# A nanobody against a Bacillales nucleotidyltransferase

The target was a nucleotidyltransferase from Bacillales, possibly a single domain of it. The binding site comprised its N-terminus, several arginine-bearing helices and a loop near its C-terminus.

Target sequence: MPLQMNDNERTAVRDLLQRIKAEFGVKRLLIFGSRARGEADQYSDIDLLVLTEKTRTIQDRYRLSDISADVSIAYGVALNCLYYNEDDWKSGESVNPRLKANIEREGIELEFQC

Starting nanobody: QWQLVESGGGLVQAGGSLRLSCTASGFPFSNSPRGWYRQTAGNEREWVAWITSGGLTFYADSVKGRFTISRDNAKNTVYLQMNSLKPEDTAVYYCAALEIDINELREKYYWGQGTPVTVSS

Modelled complex:
Amino acid sequence: MPLQMNDNERTAVRDLLQRIKAEFGVKRLLIFGSRARGEADQYSDIDLLVLTEKTRTIQDRYRLSDISADVSIAYGVALNCLYYNEDDWKSGESVNPRLKANIEREGIELEFQC
Amino acid sequence: QWQLVESGGGLVQAGGSLRLSCTASGFPFSNSPRGWYRQTAGNEREWVAWITSGGLTFYADSVKGRFTISRDNAKNTVYLQMNSLKPEDTAVYYCAALEIDINELREKYYWGQGTPVTVSS
Repeated sequence: MPLQMNDNERTAVRDLLQRIKAEFGVKRLLIFGSRARGEADQYSDIDLLVLTEKTRTIQDRYRLSDISADVSIAYGVALNCLYYNEDDWKSGESVNPRLKANIEREGIELEFQC
Repeated sequence: QWQLVESGGGLVQAGGSLRLSCTASGFPFSNSPRGWYRQTAGNEREWVAWITSGGLTFYADSVKGRFTISRDNAKNTVYLQMNSLKPEDTAVYYCAALEIDINELREKYYWGQGTPVTVSS
């Protein structure tokens, strides 16, 4: 199994999700990057793609970055969140094509229930 | 209701080849990561191969260079092409789908019924 997260890191991701799910209408959450490729060590970033119902705004990006930073500090982990509206992600609207292709190739969906 | 159905197992001589198939039906996450595991009598299931929804592949060291996992998302099917088979590859092969539930902080595996593979010397 290539996915690499310990219990503290999983709890940090759950806490992040709990803080953002209702506010942004989170539909999907994926881990990508070295953690998904099995190339991570304990100091590697945890790269997350957050797909939401809410249309992405500059204010929302700053808000999400602030929450991610607070969780990262609280758990001693490095969360790196990319945030997109789900429909924009699917269509490719305002999405770097290389980034989308890489995440769609390597990304691992993290399931959650309300 | 969900179902993973393996097929393609059987008896083959050492050095031979088999292609296993696993079709998913009723799955709400039909493009989820998929893999193959195998089990011999009296042992735990051993991971064999893994493929992400986007086609990135991983293999156990014991099968690298001999086995190839692939998927056809339109048919909701994953395949395991097994070449250069050895008697030690004899096992029941199980298809798996993975759901990583971050709320419950655990990985949920969904299993098929298994397809037996026997490699004779």

All structures and binding effects were computed, not measured, and may be mistaken. Residues are numbered sequentially along each chain, not by an antibody scheme. Every change was made in the binder, starting from the best design so far, called the baseline.

## Round 1: N103D and R106E

In CDR3, Asn103 lay against target Phe112 and hydrogen-bonded to Arg14 and Gln113, while binder Arg106 had no lasting partner. Given N103D and R106E, the binder was predicted to bind far better, and both were kept. Asp103 made the same contacts and Glu106 remained free, so the contacts did not explain the gain.

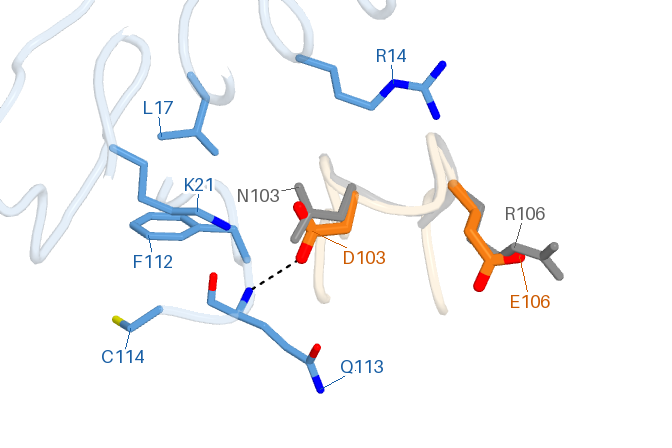
N103D and R106E, with old side chains gray, new ones orange and target residues, including Arg14, Phe112 and Gln113, blue. Dashes in these pictures mark polar contacts in a single prediction; the description keeps to bonds found in a majority of the models.

## Round 2: P33I and I102W

Pro33 in CDR1 touched target Ile108, and Ile102 in CDR3 nestled against target Arg10, Val13 and Arg14. The binder with P33I and I102W was expected to bind far less avidly than the baseline. No reliable complex emerged, perhaps because tryptophan was too bulky to fit beside the helix.

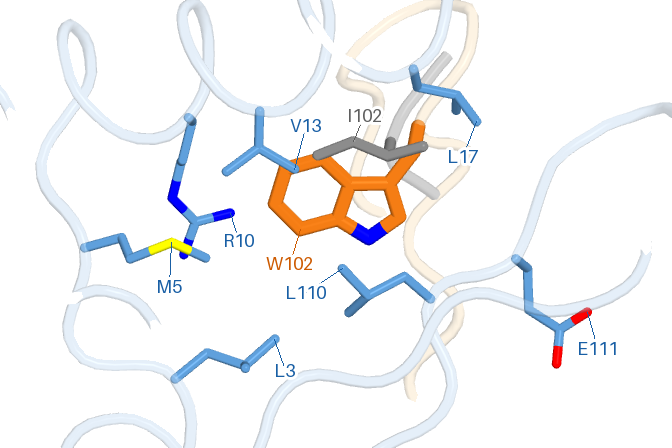
I102W beside target Arg10, Val13 and Leu110.

## Round 3: F58S and Y109F

Phe58 in CDR2 rested on target Arg37, whereas Tyr109 in CDR3 made no persistent contact. F58S with Y109F was expected to lower affinity. Ser58 did not engage the target, probably being too short, and binder Trp50 lost touch with target Met1.

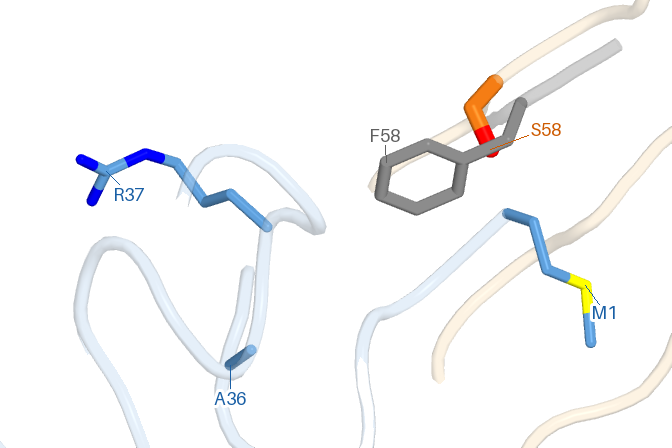
F58S near target Met1, Ala36 and Arg37.

## Round 4: W50F and G54L

In CDR2, Trp50 touched target Met1, and Gly54 grazed target Glu104 and Arg105. W50F and G54L left the predicted hold much looser. The binder could not be placed with confidence, so either the smaller ring or the loss of glycine's flexibility might have been responsible.

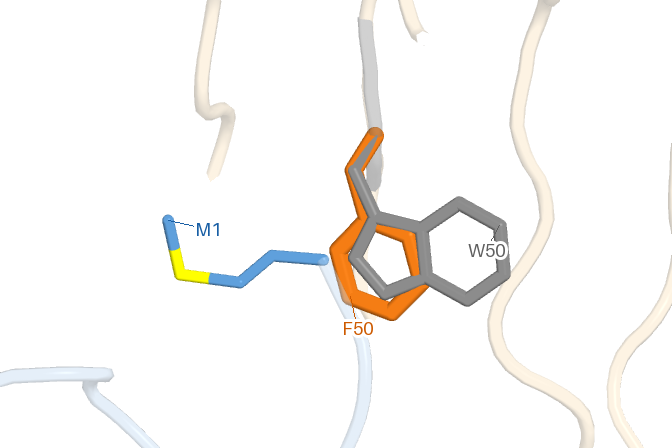
W50F near target Met1, with the variant laid onto the earlier design's pose.

## Round 5: G54Q and E99N

These changes replaced Gly54, at the fringe of the interface, and CDR3's Glu99, which sat against the like-charged target Glu111. Modelled with the target, the variant seemed a far weaker binder. Its placement was uncertain, but since removing a repulsion should help, suspicion fell on losing the glycine.

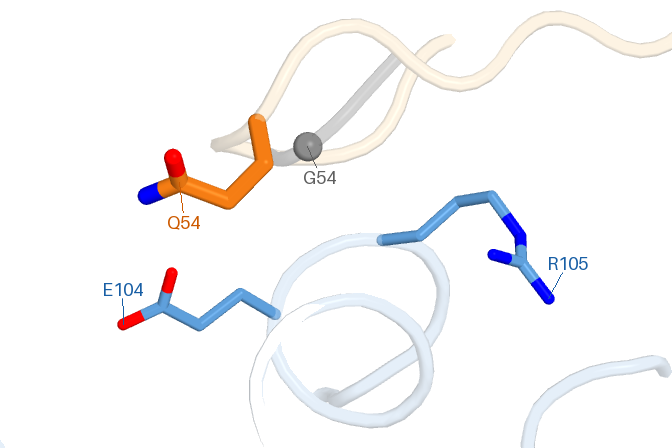
G54Q near target Glu104 and Arg105.

## Round 6: F58Q and D103Q

Binder Phe58 leaned on target Arg37, and binder Asp103 met target Arg14, Phe112 and Gln113. Given two glutamines, the model expected improved binding, and this became the baseline.

Gln58 hydrogen-bonded to the backbone of target Arg37. Gln103 exchanged the bond to target Arg14 for one to Lys21, plausibly through its longer reach, and binder Ile102 shifted from target Arg14 to Leu110. Either change could have supplied the gain.

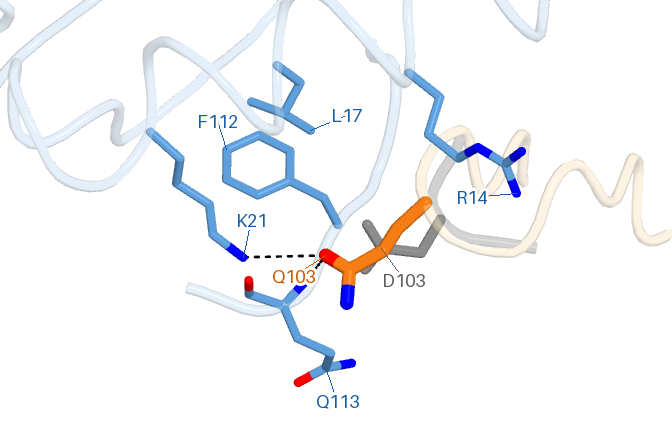
D103Q among target Arg14, Lys21, Phe112 and Gln113.

## Round 7: G54N and G55A

Both CDR2 glycines only brushed the target around Arg105. With G54N and G55A, the binder was predicted to bind far worse. Asn54 formed a backbone hydrogen bond with target Arg105, and Ala55 met target Glu106, but binder Thr52 and Leu56 lost their contacts there. The glycines probably permitted a turn that positioned those neighbours.

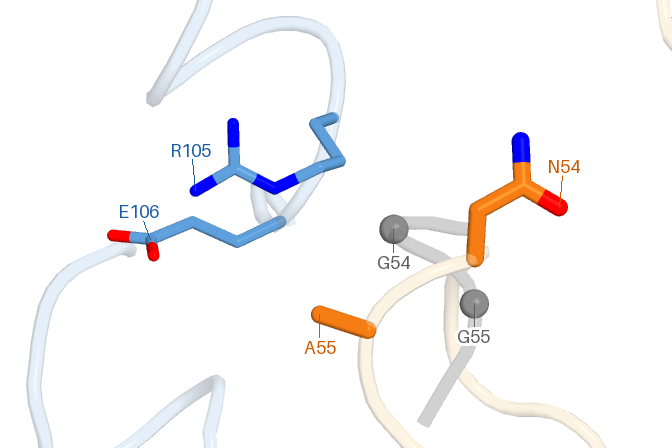
G54N and G55A beside target Arg105 and Glu106, with the old binder laid onto the new pose.

## Round 8: S53D and L56D

In CDR2, Ser53 skimmed target Gly107, while Leu56 lay across target Arg37, Arg105 and Glu106. The binder with both aspartates was expected to bind less avidly. Asp53 found no partner, and Asp56 gained a salt bridge to target Arg105 but lost Arg37. The bridge may not have repaid the cost of placing a charge beside target Glu106.

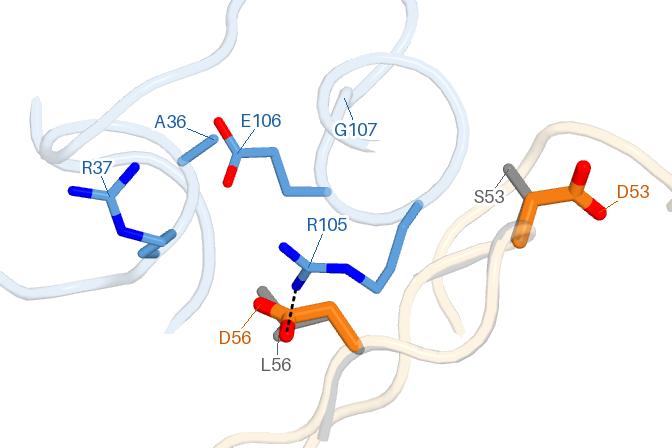
S53D and L56D near target Arg37, Arg105, Glu106 and Gly107.

## Round 9: Q103D and L105G

In CDR3, Gln103 bonded to target Lys21, and Leu105 covered target Arg10 and Arg14. Q103D with L105G was expected to lower affinity sharply. Asp103 resumed its earlier contacts, while Gly105 scarcely reached target Arg10. Because aspartate had been tolerated before, losing leucine's packing against the arginines was the likelier main cause.

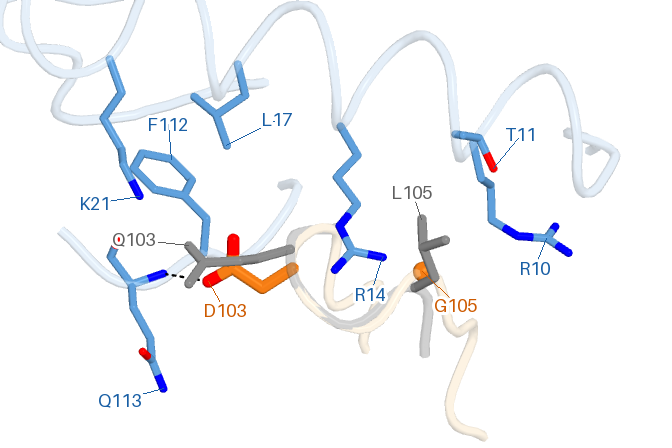
Q103D and L105G near target Arg10, Arg14 and Lys21.

## Round 10: F29Y and T52I

Phe29 in CDR1 had no regular partner, while Thr52 in CDR2 hydrogen-bonded to the backbone of target Arg105. F29Y and T52I left the modelled hold far looser. Tyr29 stayed unengaged, and Ile52 traded the bond for contact with target Glu106 and Ile108. Isoleucine may have fitted poorly, though an indirect effect of Tyr29 remained possible.

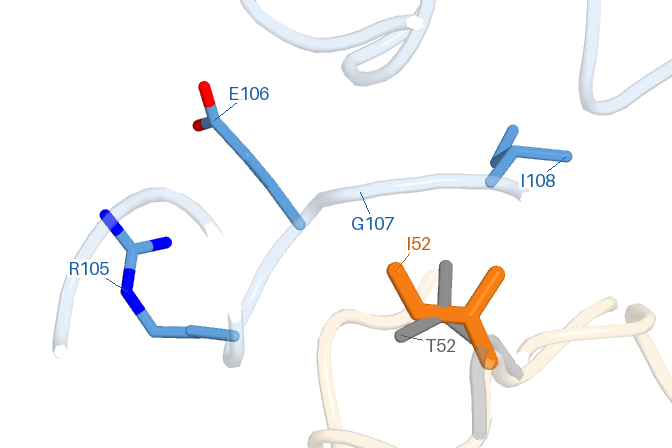
T52I beside target Arg105, Glu106 and Ile108.

## Round 11: T52L and D101R

Thr52, with its bond to target Arg105, was replaced alongside CDR3's Asp101, which grazed target Glu111. The modelled variant seemed about equal to the baseline and was not adopted.

Leu52 made the same trade as isoleucine, and Arg101 remained peripheral. The hydrogen bond thus appeared replaceable, whether because leucine's shape fitted better or because Arg101 compensated.

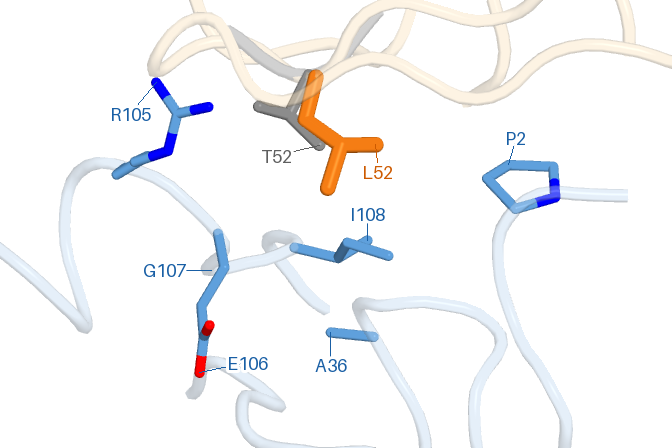
T52L beside target Arg105, Glu106 and Ile108.

## Round 12: W50M and Q103H

In this baseline, binder Trp50 rested on target Pro2, and Gln103 bonded to target Lys21 and Gln113. Given W50M and Q103H, the model expected diminished binding. Met50 only brushed target Met1, and His103 stayed on target Phe112 but lost both hydrogen bonds. Either loss could have mattered.

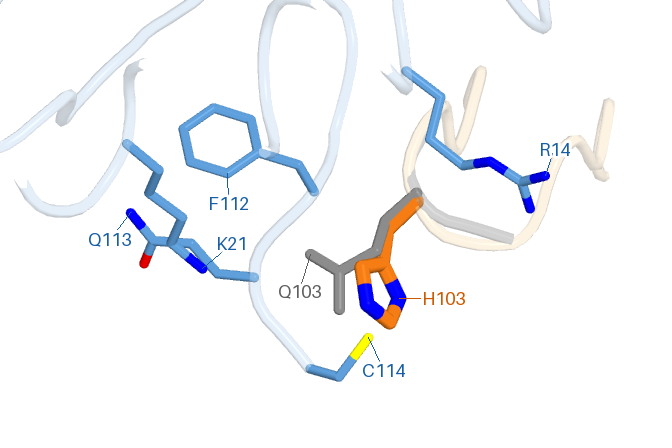
Q103H among target Lys21, Phe112 and Gln113.

## Round 13: W50L and I102L

Trp50 contacted target Pro2, while binder Ile102 fitted among target Arg10, Val13 and Leu110. With leucine at both positions, the binder was predicted to bind far worse. Leu50 still reached target Pro2, but Leu102 lost target Arg10, and binder Gln103 lost its bonds to target Lys21 and Gln113. Altered branching at 102 may have displaced its neighbour.

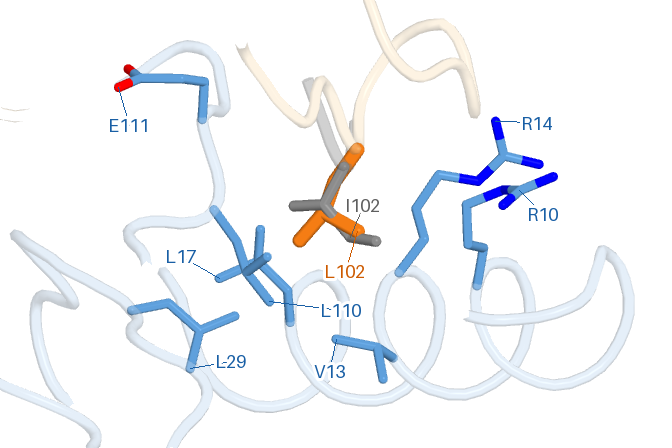
I102L among target Arg10, Val13 and Leu110.

## Round 14: I100L and E107W

In CDR3, Ile100 lay against target Leu3 and Leu110, and binder Glu107 formed a salt bridge with target Arg10. The binder with I100L and E107W was expected to bind less avidly. Leu100 lost target Leu3, while Trp107 settled on target Met5 and Arg10. The added packing apparently could not replace the lost contact and charge pair.

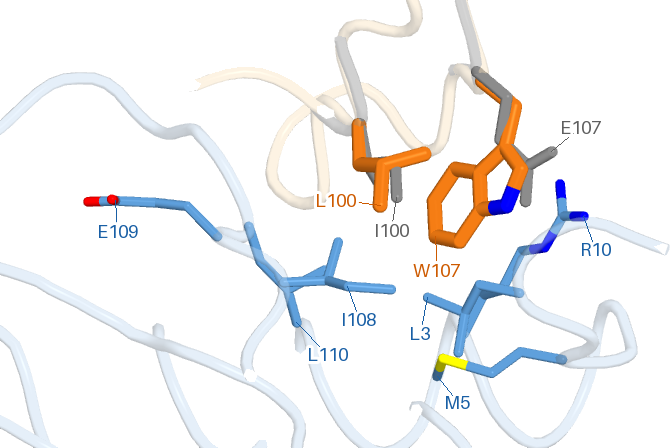
I100L and E107W near target Leu3, Met5, Arg10 and Leu110.

## Round 15: Q58F and E99R

Gln58 bonded to the backbone of target Arg37, and binder Glu99 still faced target Glu111. Q58F with E99R was expected to raise affinity, and both entered the baseline. Phe58 again rested on target Arg37, while Arg99 formed a salt bridge with target Glu111. Turning repulsion into attraction was the likeliest benefit, although it was not tested alone.

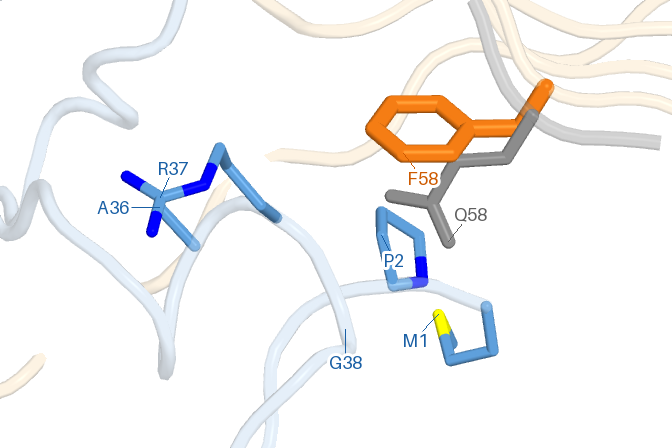
Q58F near target Pro2, Ala36 and Arg37.

## Round 16: T52S and I100V

Each change removed one carbon, from Thr52, bonded to target Arg105, and from Ile100, seated on target Leu3 and Leu110. Together they left the predicted hold looser. Ser52 and Val100 kept the same partners, so the contacts gave no clear explanation, though smaller side chains may have fitted less snugly.

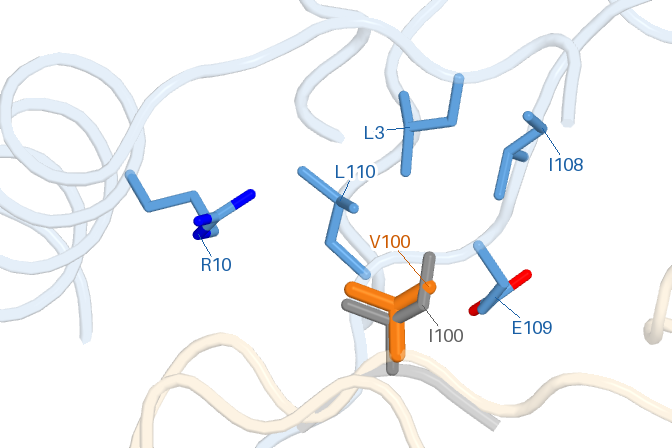
I100V beside target Leu3 and Leu110.

## Round 17: S53E and R99K

Ser53 lay at the edge of target Gly107, and binder Arg99 paired with target Glu111. Modelled in the complex, the variant with S53E and R99K seemed a weaker binder. Glu53 made no stable contact and Lys99 preserved the salt bridge, leaving the cause unclear.

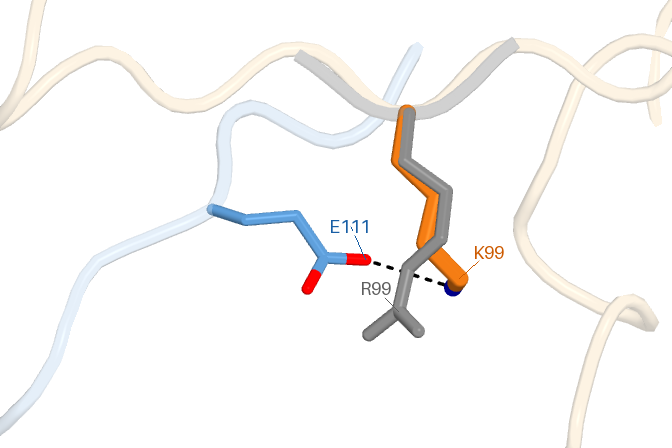
R99K beside target Glu111.

## What the predictions favored

The best design came from round 15 and was predicted to bind far better than the starting nanobody. It carried E99R, N103Q and R106E, position 58 having returned to phenylalanine.

Final nanobody: QWQLVESGGGLVQAGGSLRLSCTASGFPFSNSPRGWYRQTAGNEREWVAWITSGGLTFYADSVKGRFTISRDNAKNTVYLQMNSLKPEDTAVYYCAALRIDIQELEEKYYWGQGTPVTVSS

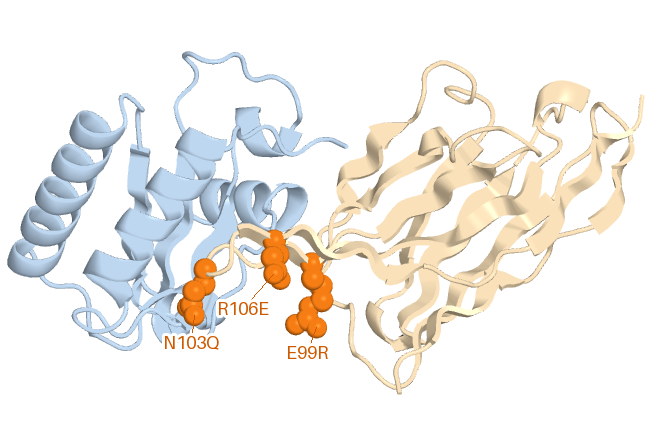
The final complex, with the target pale blue, the binder pale orange and side chains that differ from the start as orange spheres.

The predictions favored a CDR3 in which Ile100 and Ile102 paired their backbones with target Glu111 and laid their side chains against the nonpolar target residues Leu3, Val13 and Leu110. Around that core, they preferred arginine at 99 opposite target Glu111, glutamine at 103 reaching target Lys21 and Gln113, leucine at 105 across target Arg10 and Arg14, and glutamate at 107 paired with target Arg10. Binder Glu106 was retained without an evident contact role.

In CDR2, they favored tryptophan at 50 by the target's N-terminus, threonine or possibly leucine at 52, leucine at 56, and phenylalanine or glutamine at 58 to reach target Arg37.

Because changes came in pairs, these preferences remained inferences. With that caution, the predictions argued against replacing the binder's glycines at 54 and 55, adding acids at 53 or 56, shrinking the side chains at 50, 58 or 105, and resizing or reshaping the isoleucines at 100 and 102.